Biochemist: The target is a zinc-binding protein from Clostridia, and the site is awkward because it mixes opposite chemistries. Ala95, Ile97, Met119, Val124 and Leu127 offer nonpolar surface, while Asp94, Glu96, Glu101 and Asp102 bring negative charge and Arg123 brings positive. A binder has to cover the grease without leaving those charges unanswered. Here are the two chains, each numbered straight along the sequence shown rather than by an antibody scheme.
Target: MSSEEKVPCEVSSKKVIGLLPCSGACNVGMMTTKCVVRIAQKHDNINFVCSLGIPLGIESIVNNARKSEYYAAINGCKVACATKALKSIDMTPDAEIIVTEDIGIKKNKDYSDENGLDMLVSRVESLIKS
Starting nanobody: QVQLQESGGGLVQAGGSLRLSCTYSGQPFPPVYMGWFRQAPGKERETVATIKMVVGTTQYADAVKGRFTISRDNAKDTVYLEMNSLKPEDTAVYYCASSDFTLKGGRYDNWGQGTQVTVSS

In silico complex, binder last:
């Protein structure tokens, strides 16, 4: 279905935005994956690849990741795993955010704690609309 | 949509002081970075000072170190530039800018309209 939807002549082509979340085992890490899922379900120009496939060097996943014209790393904590994953394949993200450091949400182990998720979605969504 | 509004520019004698203010609005949370930039006629825009809004880390251009201070008041959604010991070379339009991300190249993607600072000798 989505592969049939080539850019129509009347609508300017949106660039494909790669979003790589953290998949860590904490509120802020899970929040980044929840954020990317919400955005990918809402927008047709999102490249969301397997975060583990990147540092593992899985060829098909790395090739898919490189199709994005713009890449954002969405990290939960200061370890910055999504940023490091992109760098492991010689990609520097065009935009980076670290939820704990840049937004100030405190890390905890309550995976259902979504405090800050709506704010994160709003910020990341601003990258999509430009 | 984030909007930035500068204030506090004007005419001042060399050796004098000014304080610029920049208020952000249009979102319920602060930007990740804010900064002051300046552009004199016929020159490229240059970085003056930057601040990371949550942690407070600052950076300054060499030409202004020791004379200018960037600060923020997150409760007032405002960033300040205290400019002391002003020189005619500081004459420029001063711009406030913000970014909601760490952008490649250190770029800023939201800009104010600018405020004129003129330092007479």
């Amino acid at each position: 279905m989505s592969s049939e939807e080539k850019v129509p002549c009347e609508v300017s082509s949106k660039k494909v935005i790669g979003l790589l979340p953290c998949s860590g085992a904490c509120n802020v890490g899970m929040m980044t994956t929840k954020c990317v899922v919400r955005i990918a379900q809402k927008h047709d120009n999102i490249n969301f690849v397997c975060s583990l496939g990147i540092p593992l060097g899985i060829e098909s996943i790395v090739n898919n990741a490189r199709k994005s014209e713009y890449y954002a790393a969405i990290n939960g904590c200061k370890v910055a795993c999504a940023t490091k994953a992109l760098k492991s394949i010689d990609m520097t993200p065009d935009a980076e955010i670290i939820v704990t450091e840049d937004i100030g949400i405190k890390k905890n182990k309550d995976y259902s704690d979504e405090n800050g998720l709506d704010m994160l979605v709003s910020r990341v969504e601003s990258l999509i609309k430009s | 949509q984030v909007q930035l509004q500068e204030s506090g520019g004007g005419l001042v004698q060399a050796g004098g002081s000014l304080r610029l203010s920049c208020t952000y609005s249009g979102q319920p949370f602060p930007p990740v970075y804010m900064g002051w930039f300046r552009q004199a006629p016929g020159k490229e825009r240059e970085t003056v000072a930057t601040i990371k809004m949550v942690v407070g880390t600052t950076q300054y251009a060499d030409a202004v170190k020791g004379r200018f201070t960037i600060s923020r008041d997150n409760a007032k959604d405002t960033v300040y530039l205290e400019m002391n010991s002003l020189k005619p070379e500081d004459t420029a339009v001063y711009y406030c800018a913000s970014s909601d991300f760490t952008l490649k190249g250190g770029r800023y993607d939201n800009w104010g309209q600018g405020t004129q600072v003129t330092v007479s000798s």
How does the nanobody meet that surface?

Structural biologist: In the model, its first loop lies over the target's 119–123 helix, its second faces Asp102 and Ile103, and its third runs beside the strand at 95–98, sharing backbone hydrogen bonds with Glu96 and Asp94. Structures and binding effects alike are computed estimates, and only experiments could confirm them.

Biochemist: Start with the third loop. The binder's Phe101 covers the target's Ala95, Glu96 and Ile97 on the strand and Arg123, Val124 and Leu127 on the helix. How would predicted binding shift with Phe101Leu?

Structural biologist: It would probably weaken, and by a large margin, so the template stays as it was. The model can't place Leu101 with confidence, so there are no new contacts to read. My inference is that leucine is too small, and lacks the flat aromatic face, to fill Phe101's place.

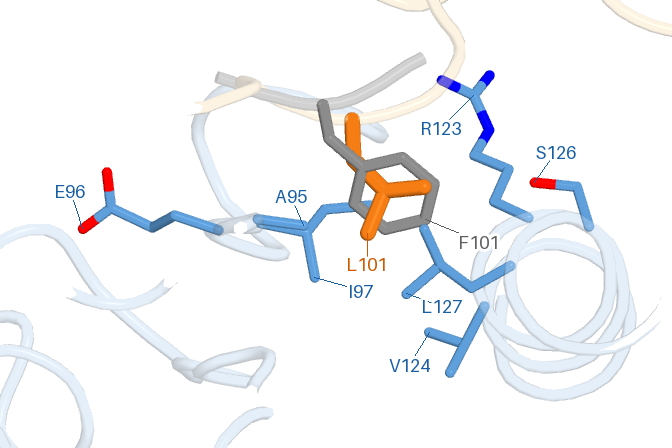
Close-up of Phe101Leu, with the old side chain in gray, the new one in orange and target residues including Ala95, Ile97, Val124 and Leu127 in blue. Only one of the repeated predictions is pictured each time, with dashes for its possible hydrogen bonds; some don't hold up in repeat predictions, and the text doesn't count them.

Biochemist: Then try a longer nonpolar chain at the same place, Phe101Met. Does that replacement render the binder less effective, on the predictions?

Structural biologist: Yes, less effective, though the predicted drop is smaller than leucine's. Met101 still reaches the target's Ala95, Glu96, Ile97 and Leu127 but gives up Arg123 and Val124, even as the binder's Val32 picks up Arg123. Length seems to recover part of the contact, but not what the ring covers. The template is unchanged.

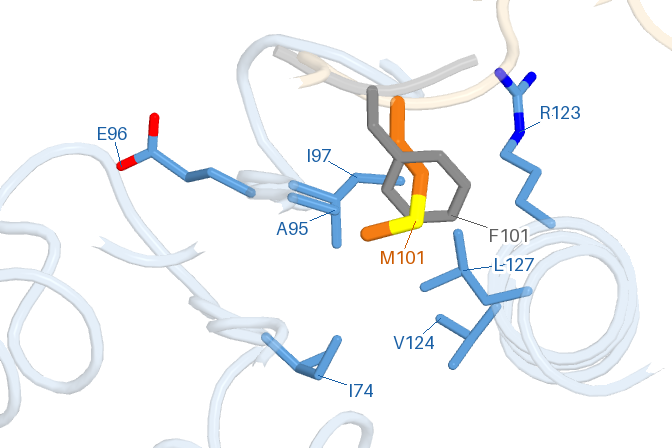
Close-up of Phe101Met beside target residues Ala95, Ile97, Arg123, Val124 and Leu127.

Biochemist: Next door, the binder's Thr102 pairs backbone to backbone with the target's Glu96, and its side chain has no listed contact. Is Thr102Arg expected to keep, gain or lose binding?

Structural biologist: It is likely to gain binding, so Arg102 enters the template. The backbone pairing with Glu96 survives, and the new side chain lies along the target's Glu96, Ile98 and Asp102 and forms a salt bridge with Asp102. A long, positive side chain plausibly suits this acidic stretch.

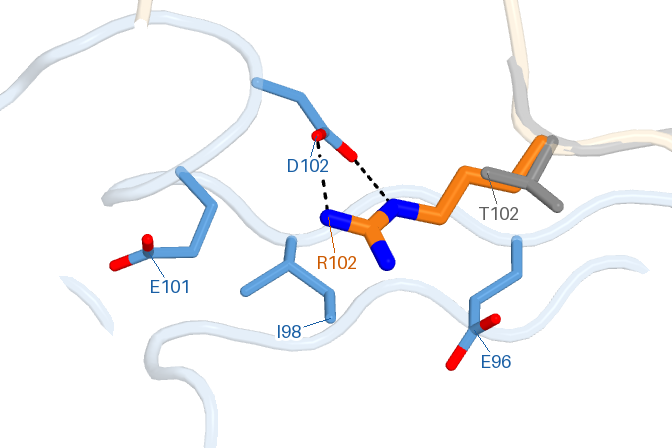
Close-up of Thr102Arg with target residues Glu96, Ile98, Glu101 and Asp102.

Biochemist: With Arg102 in place, look at the binder's Leu103, which rests on the target's Ala95. Does the Leu103Asn variant bind less well than the template, as far as the model can tell?

Structural biologist: Yes, far less well by prediction, and the template holds. Asn103 has no reliably modelled position, so its contacts can't be described. A likely reason is that a polar amide is a poor partner for Ala95's nonpolar surface.

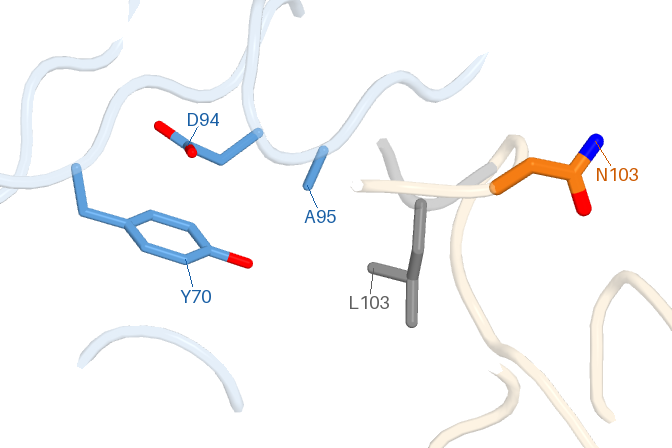
Close-up of Leu103Asn, the variant laid onto the earlier design's pose, near target residues Tyr70, Asp94 and Ala95.

Biochemist: Over to the second loop. In the starting design, the binder's Lys52 made a salt bridge with the target's Asp102, but in the current template it has no steady contact with the target. Is Lys52His an upgrade?

Structural biologist: Yes, a predicted upgrade, and it is carried forward. His52 hydrogen-bonds to the target's Asp102, and the binder's Pro30 now touches Met119. Perhaps the shorter, less strongly charged histidine shares Asp102 with the binder's Arg102 more easily than lysine does.

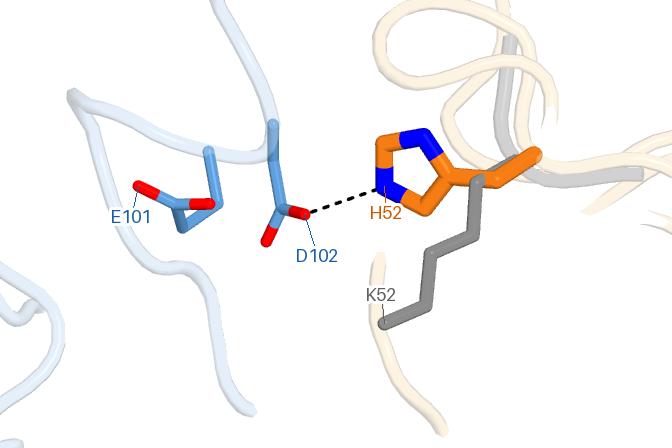
Close-up of Lys52His with target residues Glu101 and Asp102.

Biochemist: So the template now has His52 and Arg102. In the same loop, the binder's Val55 only grazes the target's Glu101. Should Val55Lys be prioritized when choosing which binders to make?

Structural biologist: On these predictions, yes: binding is expected to rise, and Lys55 joins the template. It forms a salt bridge with the target's Glu101. The inference is simple: a positive side chain answers an acid that valine could not.

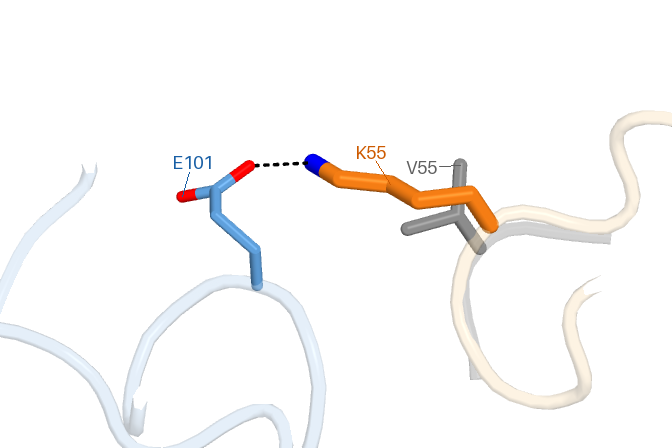
Close-up of Val55Lys with target residue Glu101.

Biochemist: Back to the binder's Leu103 on the target's Ala95, this time with a big aromatic. How would Leu103Tyr shift predicted binding?

Structural biologist: It would likely weaken, and the template stays put. Yet Tyr103 keeps Ala95 and adds the target's Leu127, while the binder's Arg107 gains a hydrogen bond to the target's Tyr70. Only Pro30's contact with Met119 goes. The contact list doesn't explain the loss; tyrosine's extra bulk may cost something it doesn't show.

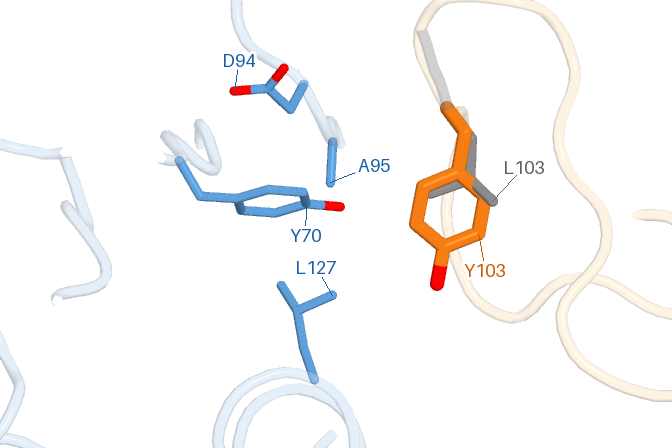
Close-up of Leu103Tyr with target residues Tyr70, Asp94, Ala95 and Leu127.

Biochemist: And the newer His52, which hydrogen-bonds to the target's Asp102? Would His52Tyr make the binder less effective?

Structural biologist: Yes, much less effective by prediction, so His52 remains. On paper Tyr52 does more: it hydrogen-bonds to Asp102's side chain and to the backbone of the target's Glu101 and Asp102, and it lies against Asp102. Meanwhile Pro30 loses Met119, and the binder's Phe101 loses Glu96. Tyrosine's size may disturb its surroundings, but the contacts don't settle it.

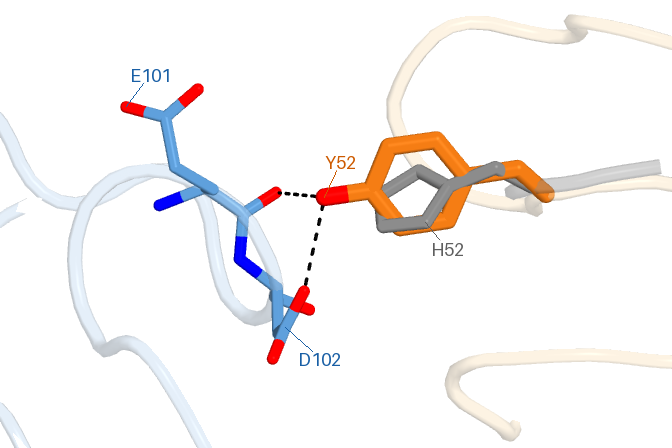
Close-up of His52Tyr with target residues Glu101 and Asp102.

Biochemist: Two positions along, the binder's Val54 sits against the target's Asp102 and Ile103. Is Val54Gly expected to keep, gain or lose binding?

Structural biologist: It is likely to lose a great deal of binding, and the template is kept. Gly54 merely brushes the target's Glu101 and Asp102, and Ile103 is left uncovered. Pro30's touch on Met119 goes too. Glycine has no side chain to offer Ile103, which is the probable reason.

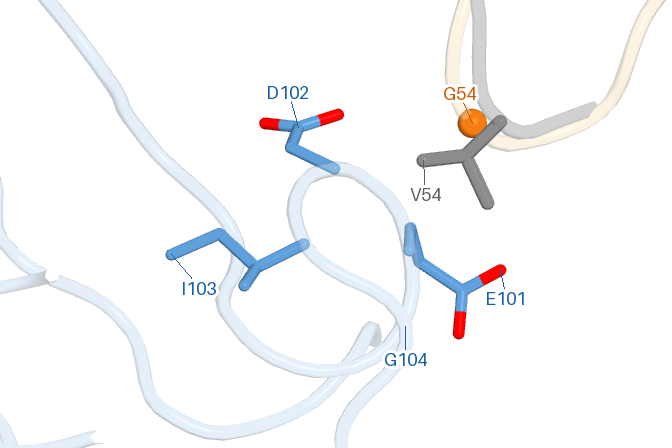
Close-up of Val54Gly with target residues Glu101, Asp102, Ile103 and Gly104.

Biochemist: Test the newer arginine, then. The binder's Arg102 has its backbone pairing with the target's Glu96, contact along Glu96 and Asp102, and the salt bridge to Asp102. Does Arg102His bind less well than the template?

Structural biologist: Yes, far less well in the predictions, so Arg102 stays. His102 keeps only the backbone pairing. Nearby, the binder's Asp100 swaps its backbone hydrogen bond to the target's Arg123 for a salt bridge, Lys104 gains a hydrogen bond to Thr92's backbone, and Pro30 leaves Met119. Histidine is shorter and mostly uncharged, so it probably can't replace arginine's link to Asp102.

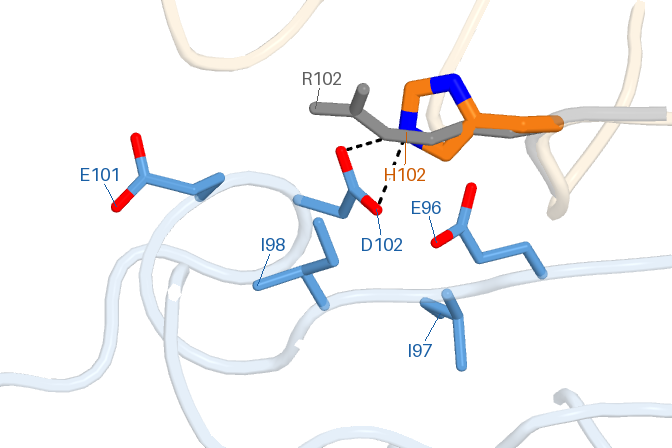
Close-up of Arg102His with target residues Glu96, Ile98, Glu101 and Asp102.

Biochemist: In the template, that binder residue Asp100 meets the target's Arg123 through its backbone, not its side chain. Is Asp100Phe an upgrade?

Structural biologist: No, more of a sidegrade: predicted binding is about the same, and the template keeps Asp100. Phe100 retains the backbone hydrogen bond to Arg123, and only Pro30's contact with Met119 disappears. The side chain's identity may matter little while the backbone bond holds.

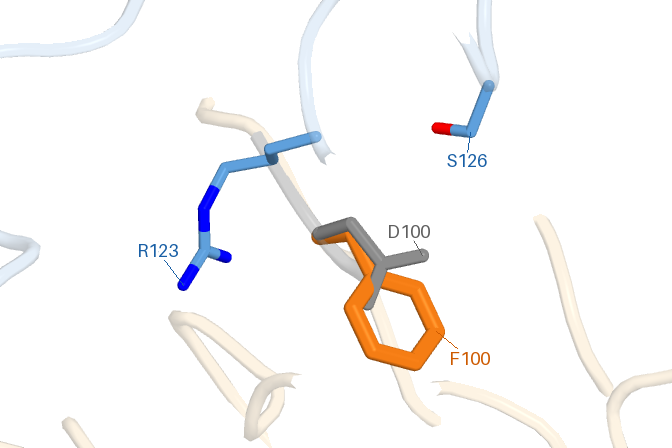
Close-up of Asp100Phe with target residues Arg123 and Ser126.

Biochemist: In the first loop, the binder's Pro31 comes only marginally near the target's Arg123. Would you prioritize Pro31Asp, which puts a negative charge close to that arginine?

Structural biologist: No, I'd deprioritize it; binding is predicted to fall sharply, and Pro31 stays. The model offers no trustworthy placement for Asp31, so any salt bridge to Arg123 is speculation. Pro31's slight contact doesn't explain so large a loss. Losing proline's rigidity could be involved, but that is a guess.

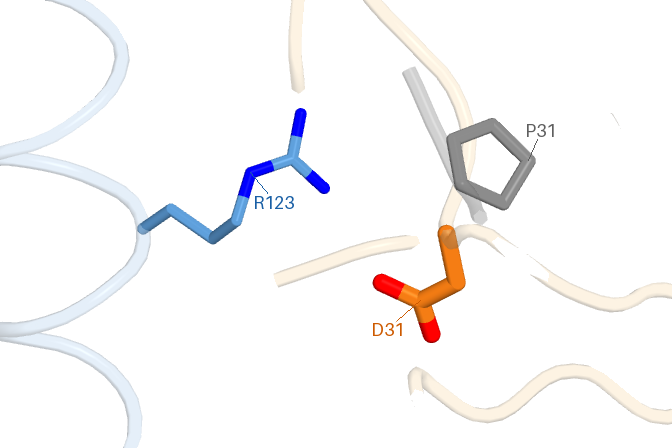
Close-up of Pro31Asp, the variant laid onto the earlier design's pose, near target residue Arg123.

Biochemist: The binder's Phe29, also in that loop, lies over the target's Met119, Ser122 and Arg123. How would Phe29Glu shift predicted binding?

Structural biologist: It would likely weaken severely, so the template is unchanged. Glu29 still rests on Met119 but loses Ser122 and Arg123, and no salt bridge to Arg123 appears. Elsewhere, Val32 and Asp100 move against Arg123 and Tyr33 hydrogen-bonds to Asp102, while Val54 loses Ile103, Pro30 loses Met119 and Asp100 loses its backbone bond. A charged chain is probably a poor substitute for an aromatic ring over Met119.

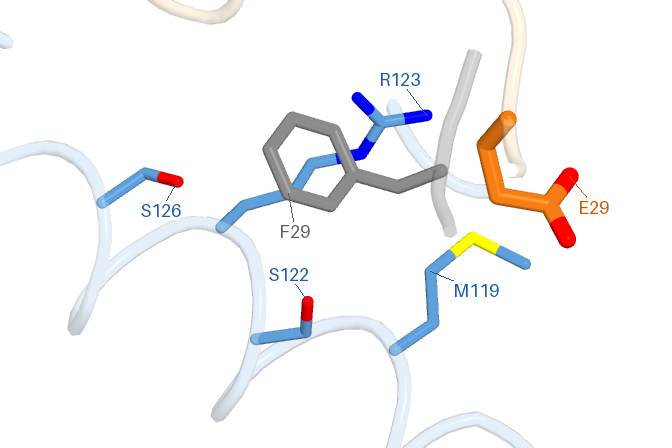
Close-up of Phe29Glu with target residues Met119, Ser122, Arg123 and Ser126.

Biochemist: Return to the binder's Asp100 and its backbone hydrogen bond to the target's Arg123. Glutamate keeps the charge on a longer chain. Does Asp100Glu render the binder less effective?

Structural biologist: Yes, less effective by prediction, and Asp100 stays. Glu100 does form a salt bridge with Arg123, but the backbone hydrogen bond is gone. The binder's Arg102 gains a salt bridge to Glu96 yet loses its packing against Glu96 and Asp102. The extra length may pull the loop away from a better arrangement, so the new salt bridge doesn't pay for itself.

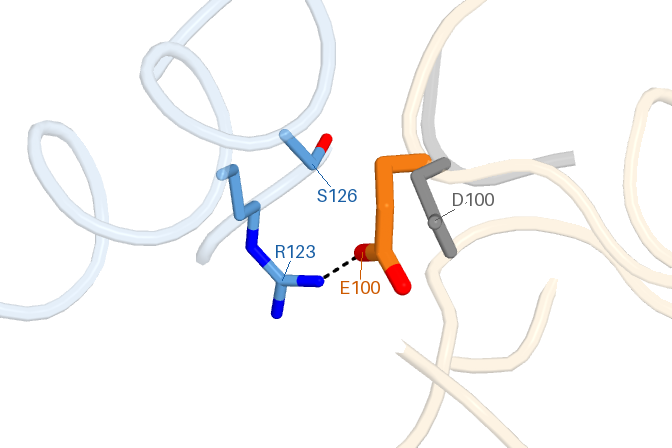
Close-up of Asp100Glu with target residues Arg123 and Ser126.

Biochemist: Leu103 again, on the target's Ala95, now with a long, charged chain. Is Leu103Lys expected to keep, gain or lose binding?

Structural biologist: It is likely to lose binding, and leucine remains in the template. Lys103 still touches Ala95 but finds no acidic partner. Around it, Asp100 trades its backbone bond to Arg123 for a salt bridge, Val54 leaves Ile103 and Pro30 leaves Met119. A charge resting on a nonpolar alanine is the likely weakness.

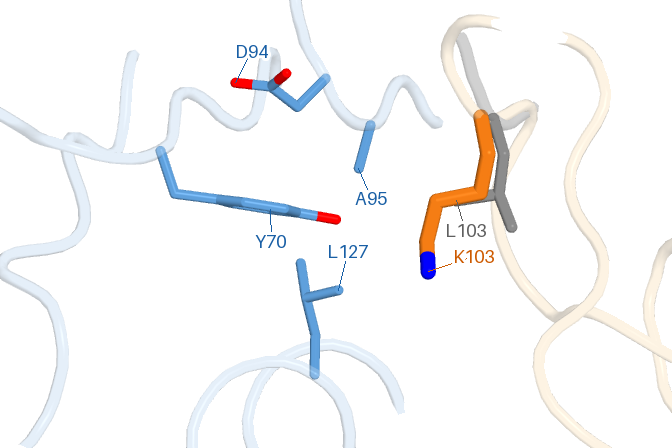
Close-up of Leu103Lys with target residues Tyr70, Asp94, Ala95 and Leu127.

Biochemist: The binder's Phe101 still spans the target's strand from Ala95 to Ile97 and the helix at Arg123, Val124 and Leu127. Phe101Tyr keeps the ring and adds a hydroxyl. Does it bind less well than the template?

Structural biologist: Yes, far less well on the predictions, and Phe101 stays. No dependable position emerges for Tyr101, so its contacts are unknown. The added polar group may be unwelcome against this largely nonpolar surface.

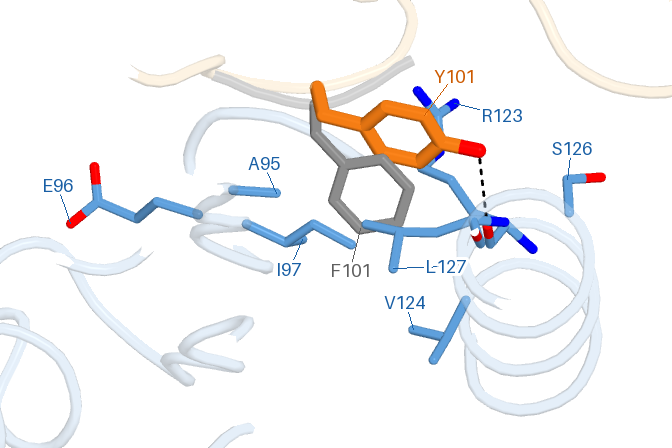
Close-up of Phe101Tyr with target residues Ala95, Ile97, Arg123, Val124 and Leu127.

Biochemist: Asp100Asn removes the binder's charge near the target's Arg123 while barely changing size. Is it an upgrade?

Structural biologist: No, another sidegrade, with predicted binding about the same, so the template doesn't change. Asn100 keeps the backbone hydrogen bond to Arg123, and Pro30 again loses Met119. The negative charge itself seems dispensable here.

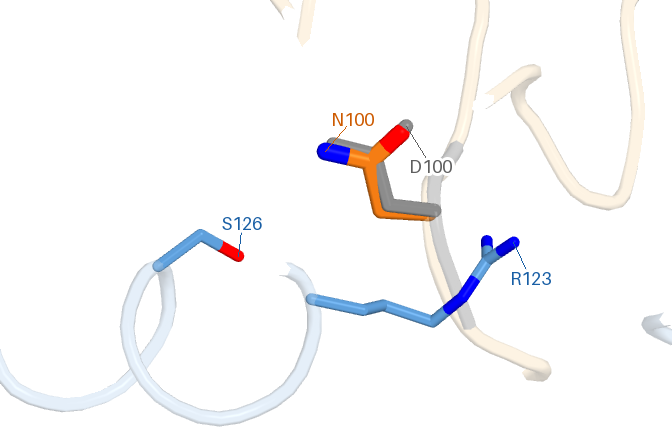
Close-up of Asp100Asn with target residues Arg123 and Ser126.

Biochemist: At the start of the first loop, the binder's Pro28 just skims the target's Met119 and Ser122. Should Pro28Gly be prioritized?

Structural biologist: No, deprioritize it; predicted binding falls by a large margin, and Pro28 stays. Gly28 has no steady contact, and Pro30 loses Met119. Those small losses don't account for the size of the drop. Glycine's greater flexibility might loosen the loop, but that is only an inference.

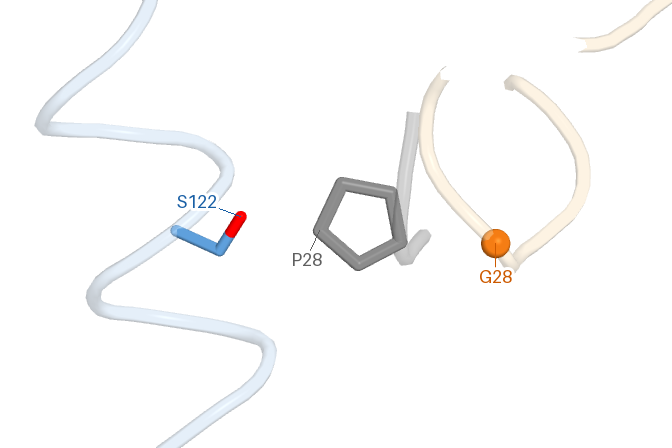
Close-up of Pro28Gly with target residue Ser122.

Biochemist: Which design stands as the best overall, then?

Structural biologist: The template with Lys52His, Val55Lys and Thr102Arg, which is predicted to bind far better than the starting nanobody.
Best design: QVQLQESGGGLVQAGGSLRLSCTYSGQPFPPVYMGWFRQAPGKERETVATIHMVKGTTQYADAVKGRFTISRDNAKDTVYLEMNSLKPEDTAVYYCASSDFRLKGGRYDNWGQGTQVTVSS

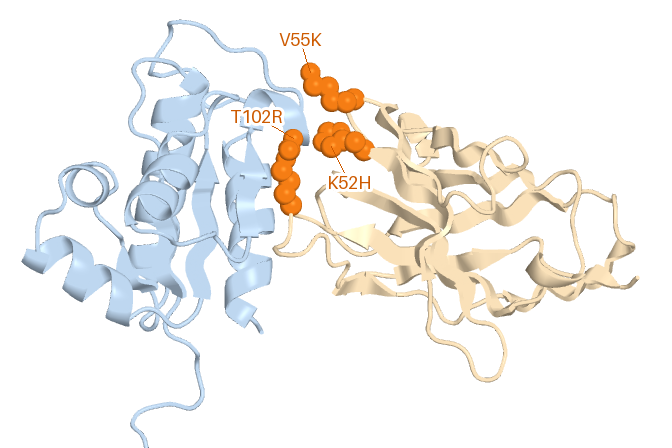
The whole final complex, target in pale blue and binder in pale orange, with the side chains that differ from the start, at 52, 55 and 102, as orange spheres.

Biochemist: What does this target want from a binder?

Structural biologist: The predictions favor large aromatics at two binder positions: Phe101 between strand and helix, where leucine, methionine and tyrosine all fall short, and Phe29 over Met119, where glutamate does. They favor leucine at 103, since asparagine, tyrosine and lysine all lose there, and valine rather than glycine at 54, beside Ile103.

Biochemist: And the charges?

Structural biologist: Give the acids positive partners with the right reach: Arg102 for the target's Asp102, where threonine and histidine do worse, and Lys55 for Glu101. At 52, histidine's hydrogen bond to Asp102 is favored over lysine or tyrosine. Position 100 accepts aspartate, asparagine or phenylalanine, all of which keep the backbone bond to Arg123; glutamate loses that bond and is predicted to bind less well.

Biochemist: What should a designer avoid?

Structural biologist: Avoid polar or charged side chains at 101 and 103, and leave Pro28 and Pro31 alone, though the contacts don't say why they matter. Don't judge by contact tallies either: Tyr52 and Tyr103 both add contacts yet are predicted to weaken binding. And Pro30's touch on Met119 is a poor guide, since it vanishes even in variants predicted to bind equally well.